# Designing an antibody against a winged helix-turn-helix regulator

The antibody Fv covered a surface of helices, loops and strands on a winged helix-turn-helix transcriptional regulator from Eubacteriales. Charged side chains bordered small hydrophobic patches there. All structures and binding changes described here were computed, not measured.

Target: MTQKNDFYDENAELLKALSNPTRLKIICLLSENKCNVVSIETSLGIKQSNISRQLFVLKSAGIVKGEREGNEIFYEIINEKVIRLVNCLEN

Starting design: VH: QVQLVQSGAEVKKPGASVKVSCKASGYTSTIFLIHWVRQAPGQRLEWMGWIWMLEGGARYSQKFQDRVTITRDTSTTTAYMELSSLRSEDTAVYYCALLSYRRGLGARSIWGQGTMVTVSS VL: DIVMTQSPDSLAVSLGERATINCKSSQSLLDSSFNVNELAWYQQKPGQPPNLLIYWASTRASGVPDRFSGSGSGTDFTLTISSLQAEDVAVYYCHQYYSPPYTFGGGTKVEIK

Here is the predicted structure of the unmutated complex.
Amino acid sequence: MTQKNDFYDENAELLKALSNPTRLKIICLLSENKCNVVSIETSLGIKQSNISRQLFVLKSAGIVKGEREGNEIFYEIINEKVIRLVNCLEN
Amino acid sequence: QVQLVQSGAEVKKPGASVKVSCKASGYTSTIFLIHWVRQAPGQRLEWMGWIWMLEGGARYSQKFQDRVTITRDTSTTTAYMELSSLRSEDTAVYYCALLSYRRGLGARSIWGQGTMVTVSS
Amino acid sequence: DIVMTQSPDSLAVSLGERATINCKSSQSLLDSSFNVNELAWYQQKPGQPPNLLIYWASTRASGVPDRFSGSGSGTDFTLTISSLQAEDVAVYYCHQYYSPPYTFGGGTKVEIK
Repeated sequence: MTQKNDFYDENAELLKALSNPTRLKIICLLSENKCNVVSIETSLGIKQSNISRQLFVLKSAGIVKGEREGNEIFYEIINEKVIRLVNCLEN
Repeated sequence: QVQLVQSGAEVKKPGASVKVSCKASGYTSTIFLIHWVRQAPGQRLEWMGWIWMLEGGARYSQKFQDRVTITRDTSTTTAYMELSSLRSEDTAVYYCALLSYRRGLGARSIWGQGTMVTVSS
Repeated sequence: DIVMTQSPDSLAVSLGERATINCKSSQSLLDSSFNVNELAWYQQKPGQPPNLLIYWASTRASGVPDRFSGSGSGTDFTLTISSLQAEDVAVYYCHQYYSPPYTFGGGTKVEIK
């Protein structure tokens, strides 16, 4: 496969991962601040089990990463394109 | 451009509560965080918490968690910070701020003018 | 909590001379995923809110004069004013946005000698 074909396949998978309202809410929040699951739950009013499922999809797509800080895991966006996309959607 | 306008100065007695408002204008959405930061005279800035304006969820500094409540009204795009059980050491200027340091984008640092809260003993 | 320690507490500098302000964090502010430090420098004048000078340790905010520069990484950071002007008399704060609670340094008051 050429680099251009990999580019389109990779970005199509990226966009699929973002095509969900709950995942978009999580991404909008994380674009401003990295958060642990408790903070995501309290900030968005979304149950922890749903957040865990959505974070799994986002991690699998290479959009977010969890980092241990003390006894907590903080999630952050690791793909700069996603930060730019969120900014476009927010105006 | 976004502008943050805060309510006026307050004088309170120990044990009372104060509620400071912060109106955001020039923004067409609620997809942003409002931070609350205070500064006692001659002291450093101290972060109190933030609110996600879209959903209304708030996060608090552990120091203030038992006494502070941060809320918002989406119809007026206004955030509120209420501090209860006031003590003389709560005398400070209280700021609201939109702080954003997104990677790949420029920073946004927009502060309200500050609200002086004086707790007289 | 991440403790931010500034030095010196106050600094007197002649007009046109270099001012150097140090900030040390109690833990690394380096985001390993993007290799950037989540540290900002603020300027505050009496009766005014803070004004952002530097973010990501070394990126100058829009409209900030070239004489302001930031450097450092990990736990040790420096704000430099290469040629002090009269309007630079203020208190300067470092601020970490790496993890909550987001903390500020104790401040450095810069005065004209």

HC and LC mark the antibody's heavy and light chains, each numbered sequentially. Residues without a chain label belong to the target. Each candidate was compared with the reference, the best design up to that point.

## 1. HC L33R/H35Y/G104Q and LC Y98W

HC L33 lay against E32 and N33, HC G104 grazed E80, and HC H35 had no lasting contact. LC Y98 touched E69 and made a backbone hydrogen bond with K34.

The candidate ranked far lower, with no reliable binding pose. Every new side chain was larger, so crowding was a possible cause.

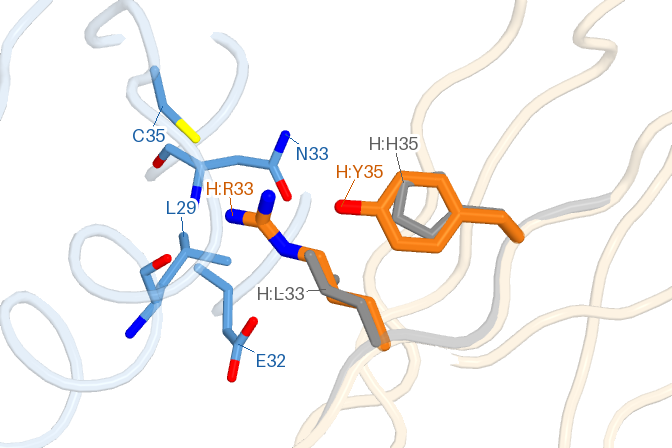
HC L33R/H35Y overlaid on the earlier pose near L29, E32, N33 and C35, with old side chains gray, new ones orange and target residues blue. The close-ups each come from a single predicted structure, whose polar contacts are dashed; the text follows the consensus of the predictions, so the two can differ.

## 2. HC W50Q/Y101F/R103Y and LC Y98R

HC W50 rested on L29 and S43, HC R103 formed a salt bridge with E80, and HC Y101 had no steady partner. LC Y98 contacted K34 and E69.

Computed binding went up, and this became the reference. HC Q50 hydrogen-bonded to N33, HC F101 brushed E32, HC Y103 packed against E80, and LC F34 reached I83. The new hydrogen bond and packing may have outweighed both the lost salt bridge and the positive LC R98 sitting near K34.

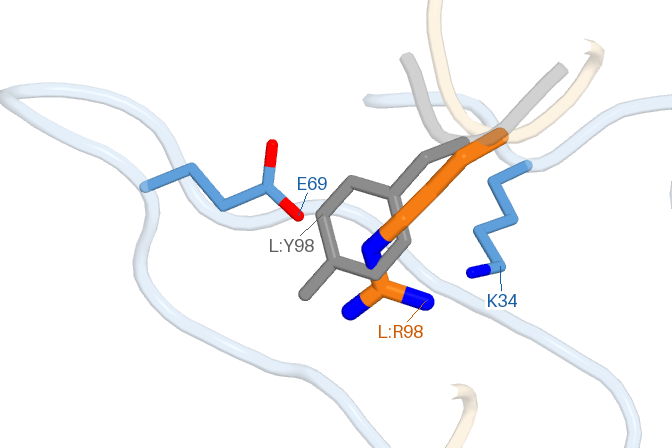
LC Y98R beside K34 and E69.

## 3. HC I31K/L99N/R102Y and LC R98W

HC R102, in CDR-H3, bridged to E32 and E90, hydrogen-bonded to S31 and lay against I83. HC I31 touched E90, HC L99 grazed E32, and LC R98 was near K34.

The set was predicted to be severely damaging, and no dependable pose emerged. Tyrosine could not supply arginine's charge between the glutamates, a plausible but unisolated cause.

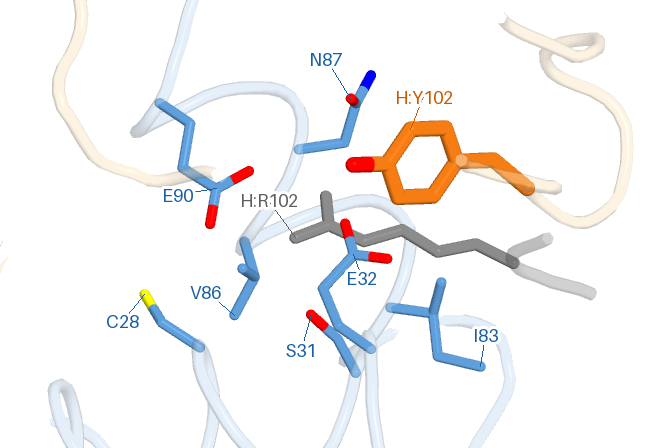
HC R102Y overlaid on the earlier pose among S31, E32, I83 and E90.

## 4. HC A58H/R102D/Y103H

HC A58 just reached T42, HC R102 paired with E32 and E90, and HC Y103 leaned on E80.

Computed binding fell steeply, leaving the pose uncertain. Aspartate would have placed a negative charge between acidic residues, probably turning attraction into repulsion.

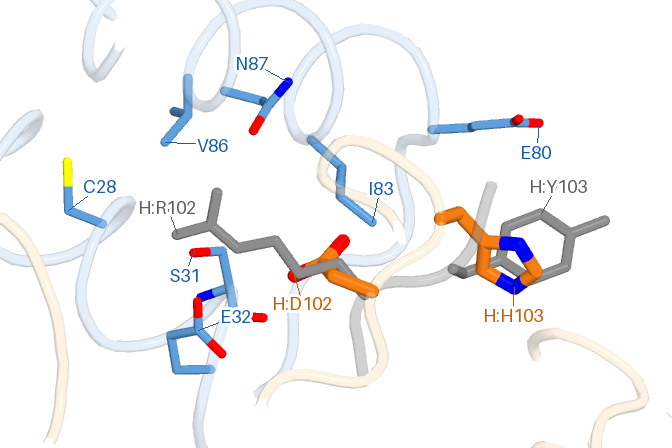
HC R102D/Y103H overlaid on the earlier pose near E32, E80 and I83.

## 5. HC Y103L and LC E38D/R98K

HC Y103 packed against E80. LC E38 formed a salt bridge with K34, which also lay close to LC R98.

This candidate ranked much lower and could not be placed reliably. Shorter side chains might have fallen short of their partners, but the contacts offered no firm explanation.

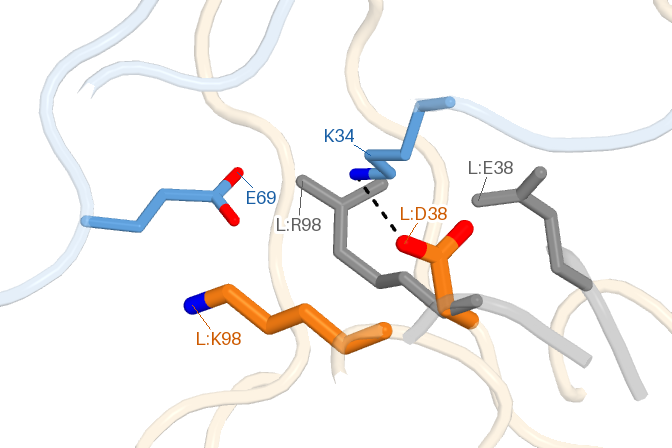
LC R98K/E38D near K34 and E69.

## 6. HC I31L/L99V and LC D31E

HC I31 touched E90 and HC L99 grazed E32. LC D31 sat near the similarly charged E76.

The substitutions were expected to reduce affinity. The HC positions kept their contacts, while LC E31 pressed against E76, possibly increasing repulsion. Hydrogen bonds to S39 and K34 appeared, but the bond from LC S33 to E76 and the bridge from LC E38 to K34 disappeared.

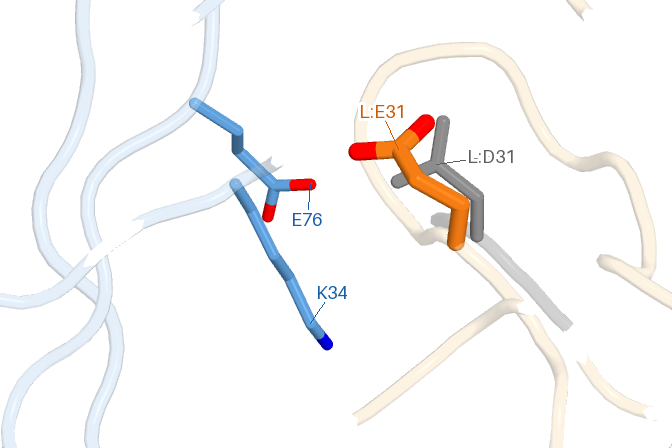
LC D31E beside K34 and E76.

## 7. HC L54A and LC D31M/P100M

LC D31 again faced E76. Neither HC L54 nor LC P100 had a steady contact in the reference.

The candidate was predicted to bind more tightly and became the reference. LC M31 packed against E76, LC M100 brushed N33, and HC A54 remained unengaged. Packing spread to L44, N79 and I83, although HC R102 lost its hydrogen bond to S31 and LC E38 its salt bridge. Set beside candidate 6, this suggested that a neutral side chain suited E76 better than an acid, though neither substitution was tested alone.

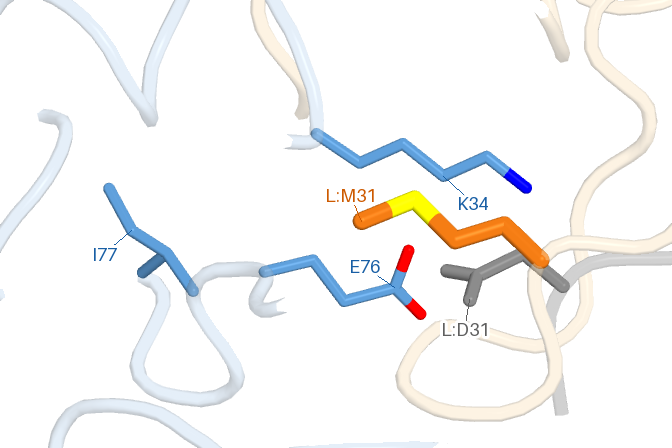
LC D31M near K34, E76 and I77.

## 8. HC S29N/I31N and LC S33E

HC S29 grazed E90, and HC I31 rested on C28 and E90. LC S33 hydrogen-bonded to K65 and touched I78.

Computed binding dropped sharply. Both asparagines hydrogen-bonded to E90, and HC R102 regained its bond to S31. However, LC S32 and the new LC E33 made no hydrogen bond to K65, and HC G57 lost its backbone bond to S43. The added bonds apparently could not offset these losses, and another acid near E76 may also have hurt.

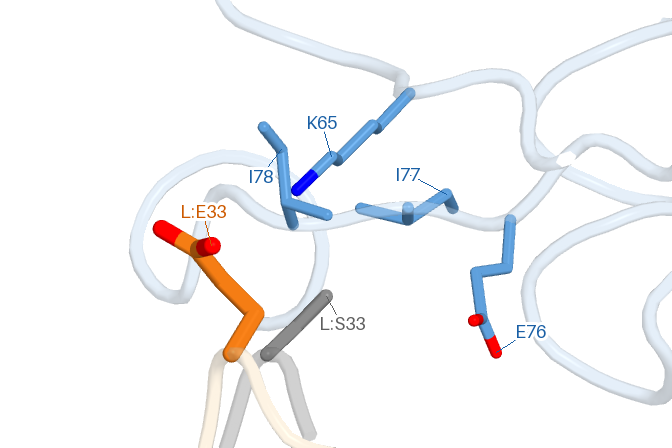
LC S33E among K65, E76, I77 and I78.

## 9. HC T30L and LC V36K/A61H

None of these positions touched the target consistently.

The candidate ranked higher and replaced the reference. The new side chains made no steady contacts either, and LC F34 lost its packing on N79. The contacts therefore did not explain the gain, which may have come from an indirect effect on the loops.

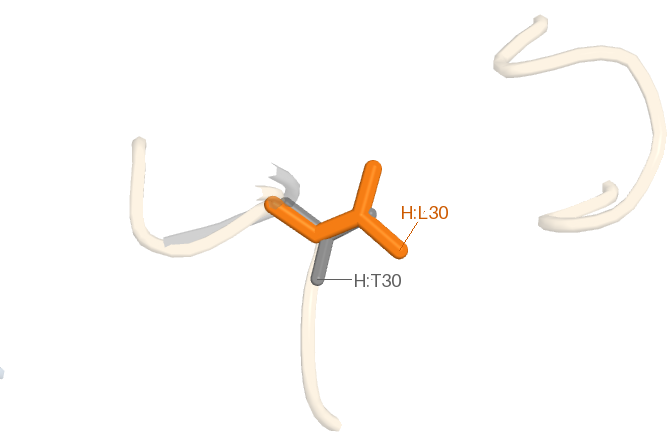
HC T30L, with no target residue close enough to be drawn.

## 10. HC W52L/R102Y/L105S

HC W52 covered C28, L29 and E32. HC R102 bridged to E32 and E90, and HC L105 lay on I83 and N87.

Far weaker binding was predicted, with no credible pose. Removing the charge and shrinking the hydrophobic side chains probably loosened the grip on both helices.

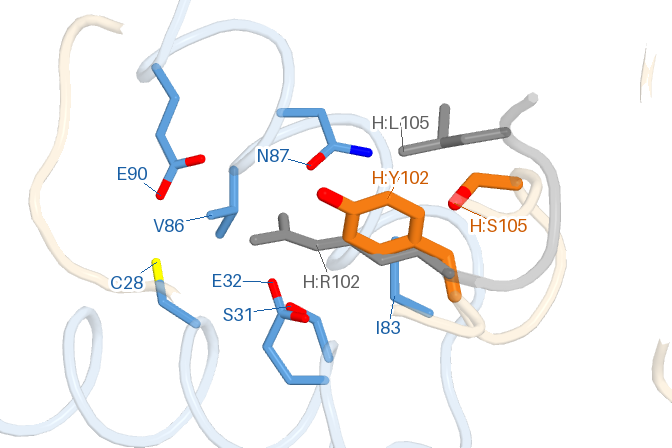
HC R102Y/L105S near E32, I83, N87 and E90.

## 11. HC T28K/L99N/Y103K

HC T28 hydrogen-bonded to N91, HC L99 grazed E32, and HC Y103 packed against E80.

The set was predicted to be highly damaging and gave no settled pose. Any attraction between lysine and E80 did not rescue it. HC L99N, shared with candidate 3, may have disturbed the base of CDR-H3.

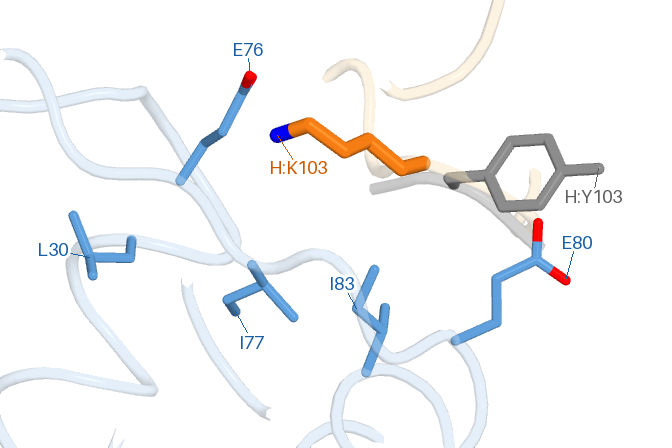
HC Y103K near E76, I77, E80 and I83.

## 12. HC W52L/S100D and LC S32T

HC W52 spanned C28, L29 and E32. HC S100 hydrogen-bonded to E32, and LC S32 to K65.

The candidate ranked far below the reference, its pose unresolved. Leucine offered less surface than tryptophan, and aspartate would probably have repelled E32.

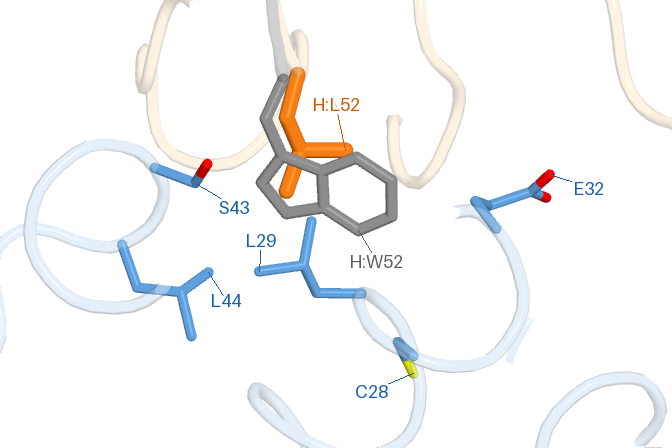
HC W52L overlaid on the earlier pose beside C28, L29, E32, S43 and L44.

## 13. HC L33I/F101Y/G104A and LC Y102P

HC L33 rested on E32, which HC F101 brushed. HC G104 made a backbone hydrogen bond with R84, and LC Y102 hydrogen-bonded to N33.

Computed binding went down substantially. HC I33 kept its contact, and HC A104 packed on R84 while its backbone bonded to N87 instead. HC Y101 and LC P102 had no steady partners, and LC packing on E76 and I77 was lost. Proline's inability to bond to N33 likely contributed, perhaps alongside a shift in CDR-H3.

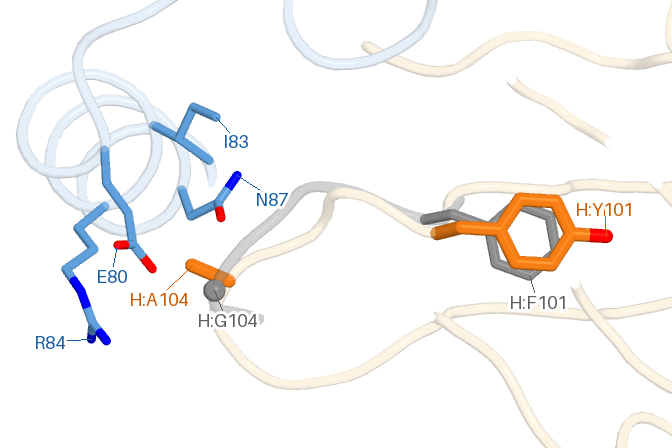
HC G104A/F101Y near E80, I83, R84 and N87.

## 14. HC I31F/E55V/R102P

HC I31 touched C28 and E90. HC E55 formed a salt bridge with K25, and HC R102 with E32 and E90.

The substitutions were expected to reduce affinity greatly. HC F31 kept its partners, HC V55 packed on S43 and L44, and HC P102 only skimmed S31 and I83. Losing the salt bridges at both charged positions was the likely cost, which a new bridge from LC R98 to E67 did not repay.

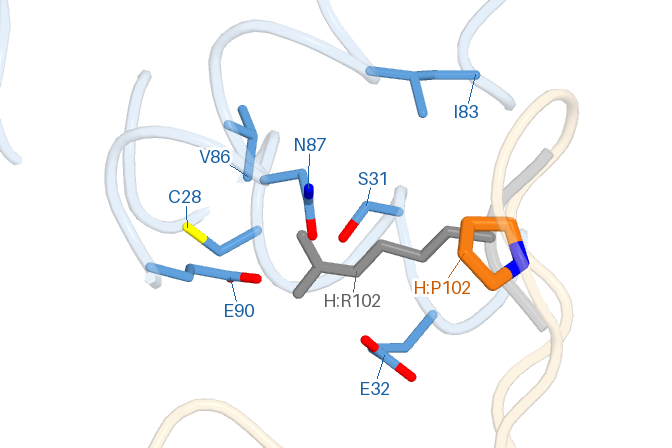
HC R102P among S31, E32, I83 and E90.

## 15. HC R102Y/L105F and LC S33D

HC R102 paired with E32 and E90, HC L105 lay on I83 and N87, and LC S33 contacted K65 and I78.

Much weaker binding was predicted, and no trustworthy pose was found. Loss of the arginine was again a likely cause, though the bulkier phenylalanine or the added acid could have contributed.

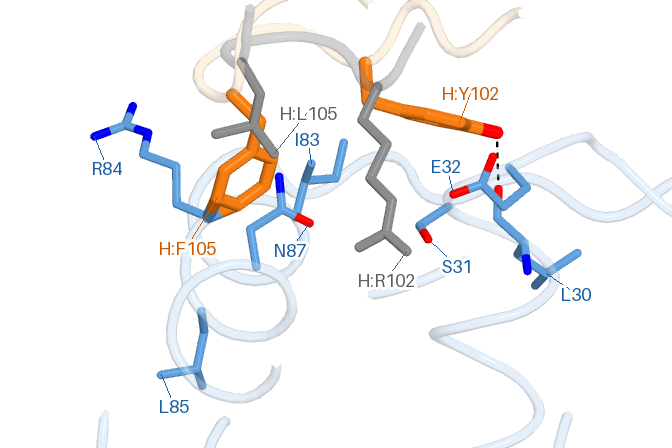
HC R102Y/L105F near S31, E32, I83 and N87.

## What the target wanted

Candidate 9 was the best overall. It carried HC T30L/W50Q/L54A/Y101F/R103Y and LC D31M/V36K/A61H/Y98R/P100M, ranked far above the starting design, and had a confidently predicted interface.

Final design: VH: QVQLVQSGAEVKKPGASVKVSCKASGYTSLIFLIHWVRQAPGQRLEWMGQIWMAEGGARYSQKFQDRVTITRDTSTTTAYMELSSLRSEDTAVYYCALLSFRYGLGARSIWGQGTMVTVSS VL: DIVMTQSPDSLAVSLGERATINCKSSQSLLMSSFNKNELAWYQQKPGQPPNLLIYWASTRHSGVPDRFSGSGSGTDFTLTISSLQAEDVAVYYCHQYRSMPYTFGGGTKVEIK

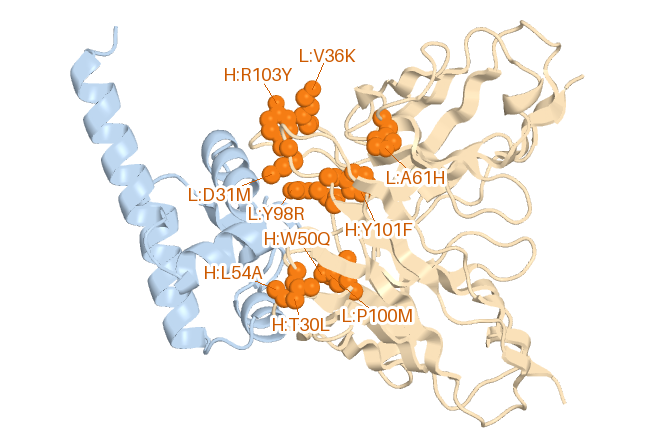
The final complex, with the target pale blue, the binder pale orange and side chains differing from the start as orange spheres.

Because substitutions came in groups, each preference remained an inference. The predictions most consistently favored arginine at HC 102, between E32 and E90, since every candidate replacing it ranked far lower. They also favored an acid at HC 55 opposite K25.

Packing was best served by tryptophan at HC 52 over C28 and L29, isoleucine at HC 31, tyrosine at HC 103 against E80, and leucine at HC 105 with phenylalanine at LC 34 around I83. Neutral hydrogen-bonding side chains suited the polar sites: HC Q50 and LC Y102 at N33, HC S100 at E32, and LC S32 and S33 at K65. Beside E76, methionine was preferred at LC 31.

The predictions disfavored acids facing E32, E76 or E90, smaller side chains at HC 52, larger ones at HC 104, and new hydrogen bonds gained at the expense of established ones.